Mutating a minibinder against ThimaDRAFT_0760

The starting design is an 88-residue minibinder, modelled against the bacterial UPF0225 protein ThimaDRAFT_0760. All structures here are computer models, and every effect on binding is predicted from them, not measured.

Target sequence: MKLLDQCPCGAAAQYPACCGRYLDADLLADTAEALMRSRYVAYVRGRTDYLLRTWHPSTRPPMLDLEGSEPVRWLGLQVRRVEAGGADDRHGIVEFVARYKVGGRAHRLHETSRFAREEGRWFYVDAMV

Starting binder sequence: RIETLIYLLEKMLEVLERSPSPPFDIYYRRYAEERLEAFKRARDAGEGFSVSSGEIRKVAEFLEWFFERNGVYEQALDEFEEELEREQ

The predicted pose of the binder on its target:
Amino acid sequence: MKLLDQCPCGAAAQYPACCGRYLDADLLADTAEALMRSRYVAYVRGRTDYLLRTWHPSTRPPMLDLEGSEPVRWLGLQVRRVEAGGADDRHGIVEFVARYKVGGRAHRLHETSRFAREEGRWFYVDAMV
Amino acid sequence: RIETLIYLLEKMLEVLERSPSPPFDIYYRRYAEERLEAFKRARDAGEGFSVSSGEIRKVAEFLEWFFERNGVYEQALDEFEEELEREQ
Repeated sequence: MKLLDQCPCGAAAQYPACCGRYLDADLLADTAEALMRSRYVAYVRGRTDYLLRTWHPSTRPPMLDLEGSEPVRWLGLQVRRVEAGGADDRHGIVEFVARYKVGGRAHRLHETSRFAREEGRWFYVDAMV
Repeated sequence: RIETLIYLLEKMLEVLERSPSPPFDIYYRRYAEERLEAFKRARDAGEGFSVSSGEIRKVAEFLEWFFERNGVYEQALDEFEEELEREQ
């Protein structure tokens, strides 16, 4: 079914023409929202390399292990709010809800994330508390 | 050495329970639990250390990163040293 080819980030485009541009073709996301969506898809696809290189150096973990005894199944992403983070901005904020399943139980992740652009690249910085 | 890492891993799990890191607690929790189990097994094995020095280094670097982000690294180390002094 072609519905499974839709980009996991929830946008109305198929993966290769959506987040696949950033994950597979090495294009740079132009906005904080685009980066956030691509990072969600990187979690869905286990692309640890993409996650680490798009993480701001000041907050980047020294390693990230997405493998484990109980897999996380991501079920969907909804972007709720975007503040700044456009092509001409240096900072951006994206609020989103992601749904996932672990051990047969469904959960929601609600986060407001900060992004910064340095030397032409957007980076994920951290979550606002 | 390994006792310090075990203590810090247990403290990390306590931090995650009280003040979860929203986006990816699940990955941090699983990593900490699996490393804690491996280190306890190595401590209790009695025939020497089965966890490589590279693994120890990775876990130490990750714990430093985690606690510095949460602002509690030196407090956790201070609490560990106090516990050692009381358990003489």

The binder sits on the target mainly through helix 2. Its P22, in the preceding loop, and P23 lie against target L109, while F24 meets target Y43 and I26 meets target V72 and Y100. Binder Y27 rests among target Y43, L66 and V72 and hydrogen-bonds to W74. Binder R30, Y31 and E34 follow the target loop from M63 to E70, and F62 and W65 of helix 3 cover target P62 and the residues just before it.

All mutations are in the binder. Each design is built on and compared with the running best, initially the starting design.

What does P22Y+F24W+Y27W do at the start of helix 2?

Prediction: It is expected to hurt, and is dropped. The old residues touched target L109, Y43, L66, V72 and W74, but the mutant cannot be placed reliably. Three larger side chains may crowd the site, though none can be blamed individually.

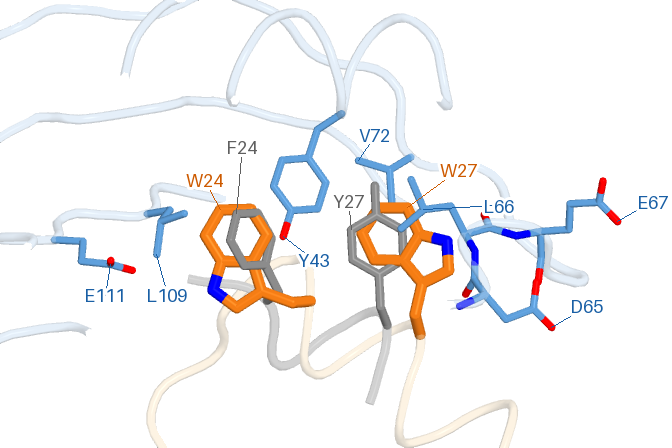
Y27W and F24W near target Y43, L66 and V72, with old side chains gray, new ones orange and target residues blue. Dashes in these pictures mark polar contacts in a single prediction; the text counts only contacts that most of the models share.

How does P23M+Y31G, in helix 2, compare?

Prediction: Binding is expected to stay about the same, so neither mutation is kept. Where proline touched target L109 and E111, methionine reaches Y40, Y43, W74, F96 and L109, and its backbone hydrogen-bonds to E111. Glycine gives up the tyrosine's contact with target M63, and the binder shifts. Gains and losses may cancel.

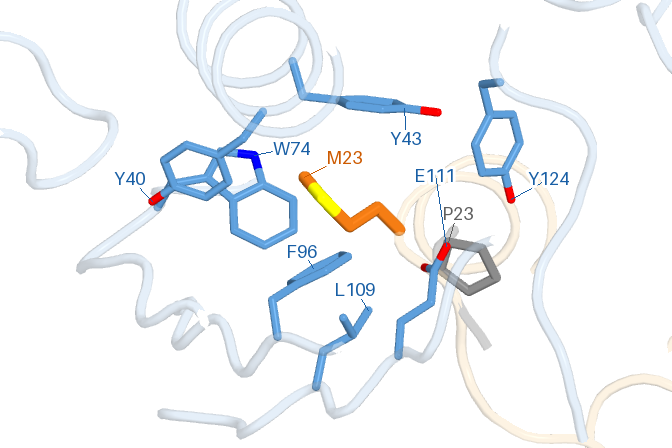
P23M among target Y40, Y43, W74, F96, L109 and E111.

What happens with E34D, further along helix 2?

Prediction: No real change is expected, and E34 stays. Aspartate, like glutamate, hydrogen-bonds to target S69 and its backbone, so the shorter acid apparently serves as well.

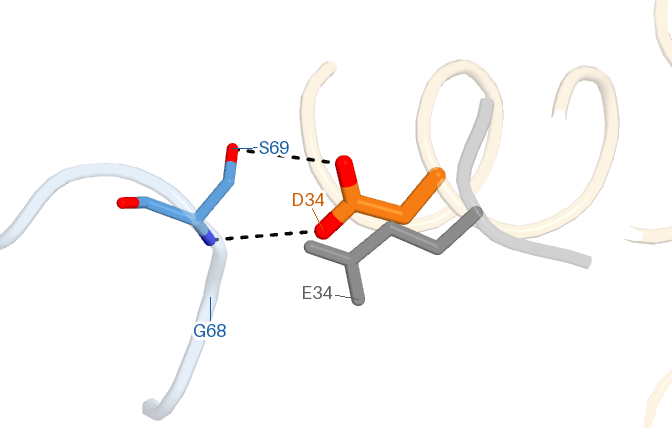
E34D beside target G68 and S69.

What is the effect of Y27L+R30Y+Y31L in the middle of helix 2?

Prediction: The trio is predicted to destabilize the complex severely and is set aside. It removes the side chain bonded to target W74, the arginine bonded to the target's L66 and E70 backbone, and the ring against M63. No dependable pose remains to show which loss matters most.

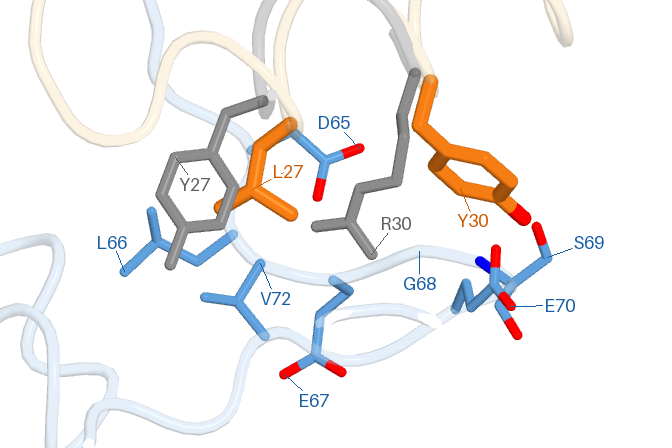
R30Y and Y27L, overlaid on the earlier pose, near target L66, G68, E70 and V72.

Does R18S, in helix 1, change anything?

Prediction: It is expected to be neutral and is not retained. Neither arginine nor serine makes a lasting contact with the target.

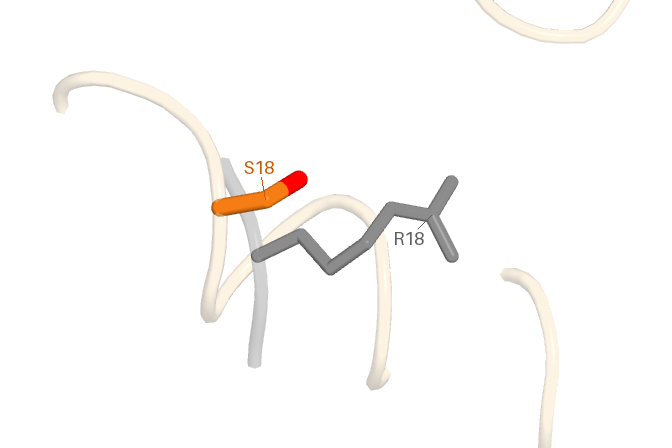
R18S, with no target residue near enough to draw.

How does the binder fare with F24H+R30I in helix 2?

Prediction: This pair is expected to help and becomes the running best. Phenylalanine touched only target Y43, whereas histidine also meets W55 and Y124 and bonds to Y43 through its own backbone. A small polar ring may suit these aromatics, which carry polar groups themselves. Isoleucine forfeits the arginine's hydrogen bonds and only grazes the target loop. Binder Y28 also settles against target P61 and L64. Neither mutation can claim the gain alone.

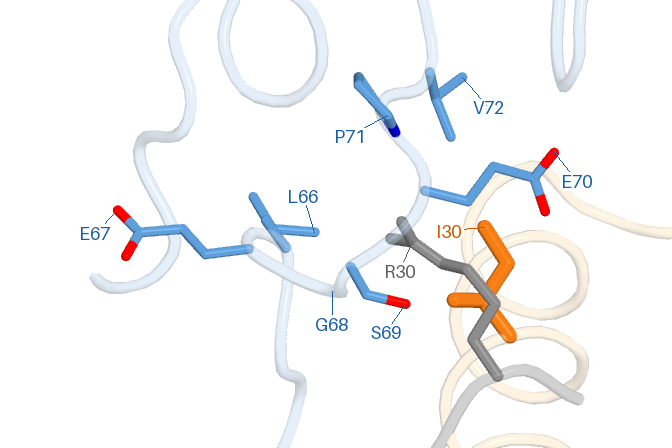
R30I beside the target stretch from L66 to V72.

What follows from H24F+Y31A+F39Y, all in helix 2?

Prediction: A large destabilization is predicted, and the design is discarded. The histidine among target Y43, W55 and Y124 goes, as does the tyrosine against M63; binder F39 had no lasting target contact. The mutant has no trustworthy placement. Since the starting design docked with F24, that reversion alone seems an incomplete explanation.

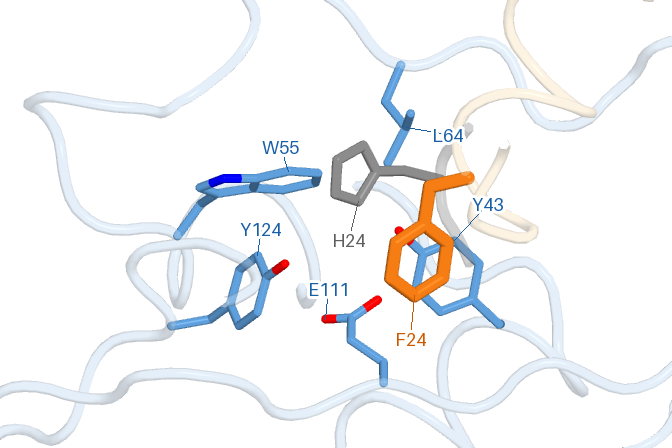
H24F near target Y43, W55 and Y124.

What does I26V do in helix 2?

Prediction: It is expected neither to help nor to hurt, so I26 remains. Isoleucine touches target W74 and Y100 in the running best, and valine touches V72 and Y100. Either branched hydrophobic side chain appears to fit.

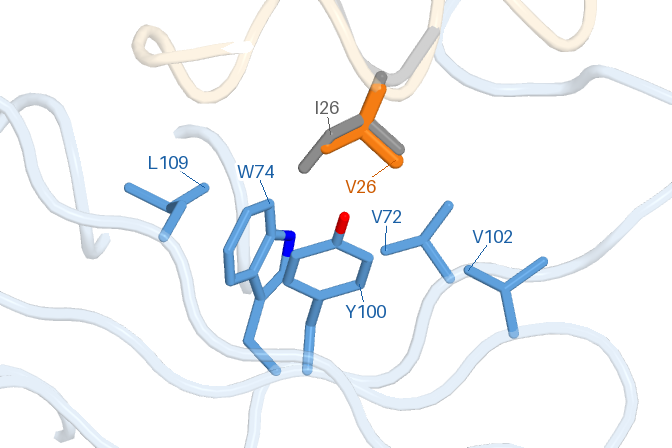
I26V near target V72, W74 and Y100.

What about H24N+R69H, spanning helices 2 and 3?

Prediction: The pair is predicted to destabilize the complex and is not kept. The binder adopts a different pose, in which asparagine leaves target Y43 and W55, touches A127 and bonds through its backbone to Y124. Histidine at binder position 69 loses the arginine's hydrogen bond to the target S58 backbone. Either change could be responsible.

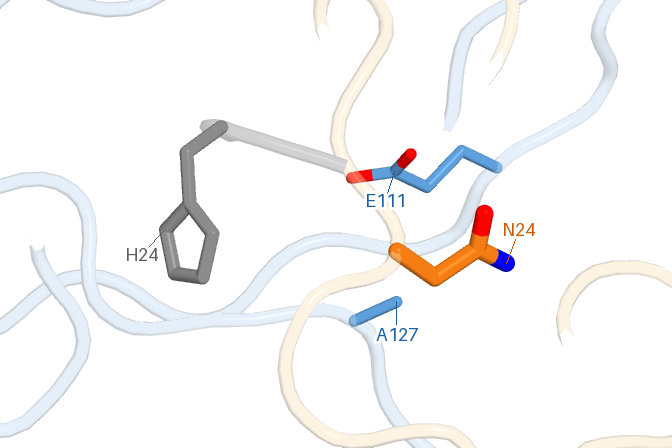
H24N near target E111 and A127, with the earlier binder overlaid on this design's pose.

How do the helix 2 neighbors respond to I26L+Y27M?

Prediction: These mutations are expected to hurt badly and are dropped. The old pair met target W74 and Y100 along with Y43, L66 and V72, while the new pair yields no credible pose. Both replacements are hydrophobic, which suggests that shape or the tyrosine's hydrogen bond also matters.

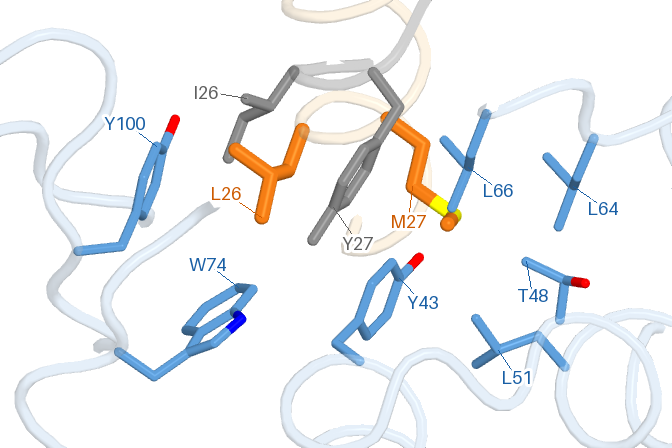
Y27M and I26L near target Y43, L66, W74 and Y100.

What comes of I26V+Y28K+F62A, across helices 2 and 3?

Prediction: The complex is predicted to be much less stable, and the running best stands. No reliable pose emerges. I26V was neutral alone, so suspicion falls on the lost rings: binder Y28 against target P61 and L64, and binder F62 against target P62 and M63. Lysine brings charge to a nonpolar patch, and alanine offers little surface.

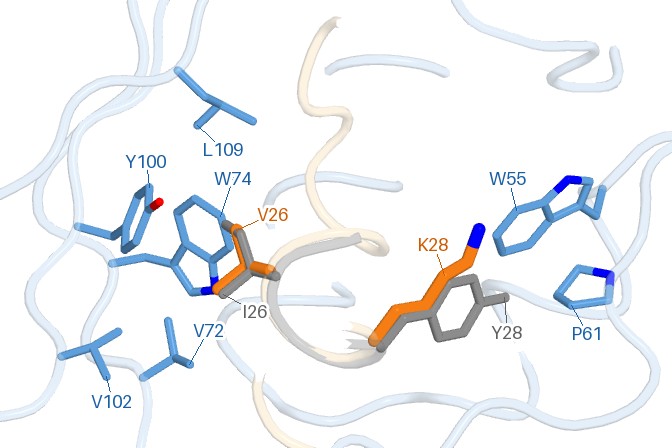
I26V and Y28K near target P61, V72, W74 and Y100.

What is the outcome of I26F+Y27L+E34D along helix 2?

Prediction: This design is expected to hurt greatly and is rejected. It cannot be docked convincingly. E34D preserved the bonds to target S69 in an earlier design, so the likelier causes are the extra bulk beside target W74 and Y100 or the removal of binder Y27.

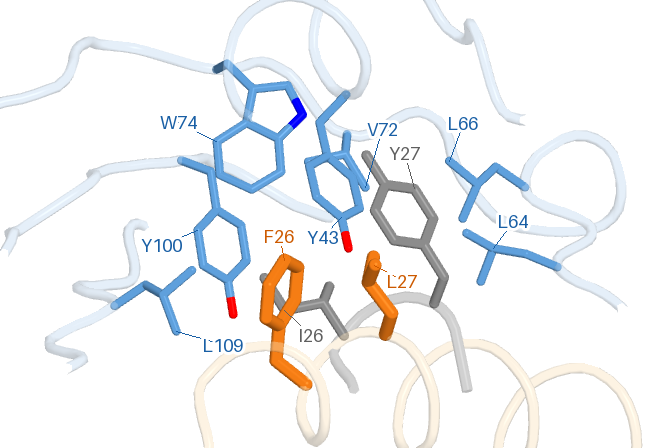
Y27L and I26F near target Y43, L66, V72, W74 and Y100.

What does Y27L do by itself?

Prediction: It is predicted to destabilize the complex sharply, so Y27 stays. This single mutation is enough to leave the binder without a dependable pose. Leucine probably cannot match the ring's fit among target Y43, L66 and V72, and its side chain cannot hydrogen-bond to W74. That loss could account for both earlier designs containing Y27L.

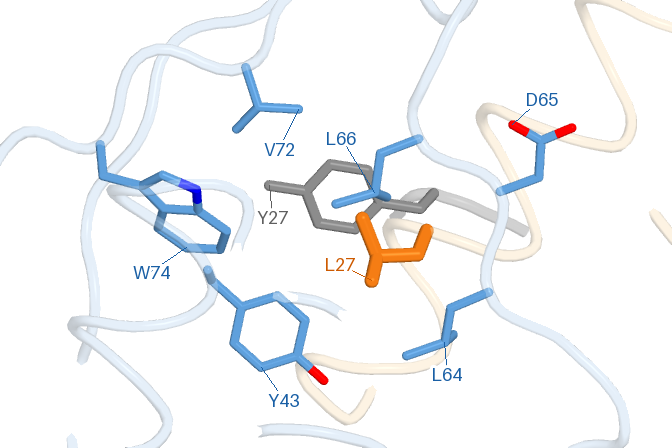
Y27L among target Y43, L66, V72 and W74.

And what does Y28F do, one position along?

Prediction: It is predicted to stabilize the complex greatly and becomes the running best. Both rings lie against target P61 and L64, and binder E34 even moves near the like-charged target D65, so the contacts do not explain the gain. One possibility is that the tyrosine hydroxyl was costly to bury against nonpolar residues.

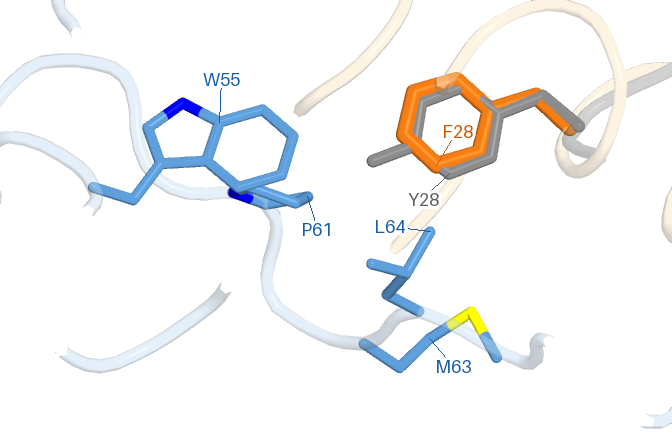
Y28F beside target W55, P61, M63 and L64.

How does P22Y+I26Y+R69Q, in the loop and helices 2 and 3, turn out?

Prediction: It is expected to hurt substantially and is not carried forward. Where proline touched target A127, tyrosine adds E111, Y124 and a hydrogen bond to S113. Glutamine keeps the arginine's contacts with target S58 and T59. Binder Y26, however, leaves target W74 and Y100, touching V72 and V102, and binder Y27 loses its bond to W74. The bulky ring at 26 may disturb its neighbor, though this is not isolated.

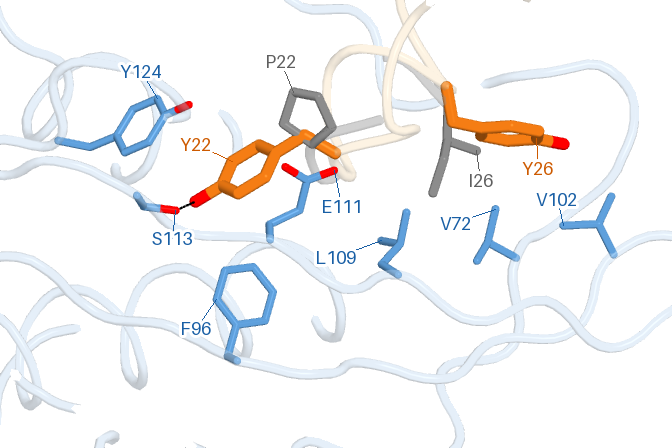
I26Y and P22Y near target V72, V102, E111, S113 and Y124.

What does P22L+P23M+Y31N do in the loop and helix 2?

Prediction: The combination is expected to help and becomes the running best. Leucine adds target E111 to the proline's contact with A127. Methionine keeps target Y43, W74, F96 and L109, reaches Y40 and bonds to E111 through its backbone NH, which proline lacks. Asparagine trades contact with target M63 for a hydrogen bond to the D65 backbone, and binder E34 no longer sits near that aspartate's charge. The credit cannot be divided, and P23M gave no net gain when paired with Y31G.

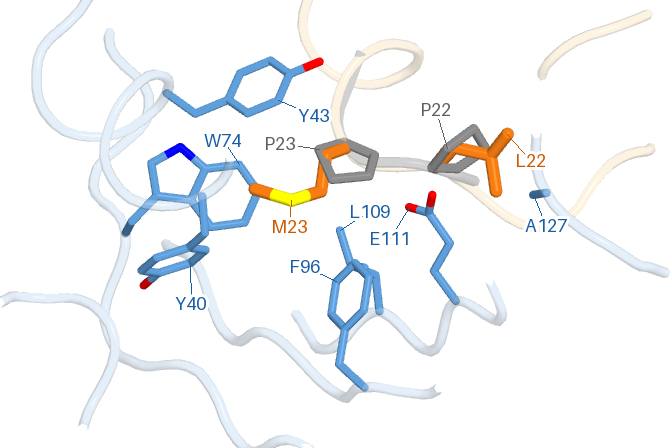
P23M and P22L near target Y40, Y43, W74, F96, E111 and A127.

The best design overall carries P22L+P23M+F24H+Y28F+R30I+Y31N. It has a confidently modelled interface and is predicted to bind far better than the starting design.

Final binder sequence: RIETLIYLLEKMLEVLERSPSLMHDIYFRINAEERLEAFKRARDAGEGFSVSSGEIRKVAEFLEWFFERNGVYEQALDEFEEELEREQ

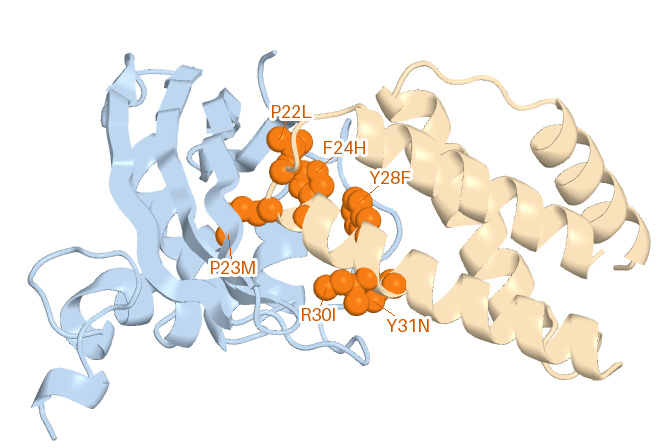
The whole final complex, with the target pale blue, the binder pale orange and side chains that differ from the start as orange spheres.

For this target, the predictions favor a binder whose helix 2 carries most of the interface. The firmest preferences, each shown by a single mutation, are tyrosine over leucine at 27, bonded to target W74, and phenylalanine over tyrosine at 28, against target P61 and L64. Position 26 suits isoleucine or valine beside target Y100, and 34 accepts either acid beside target S69.

With support only from combined mutations, the predictions also favor leucine at 22, methionine at 23 among the target's aromatics, histidine at 24 beside target W55 and Y124, isoleucine at 30, and asparagine at 31 against the target backbone. In helix 3, the aromatic F62 and W65 remain over the target's proline-containing loop.

The main thing to avoid is replacing Y27. Designs with an aromatic ring at 26, tyrosine at 22, or lysine at 28 together with alanine at 62 are also predicted to bind worse, although none of those changes was tried alone.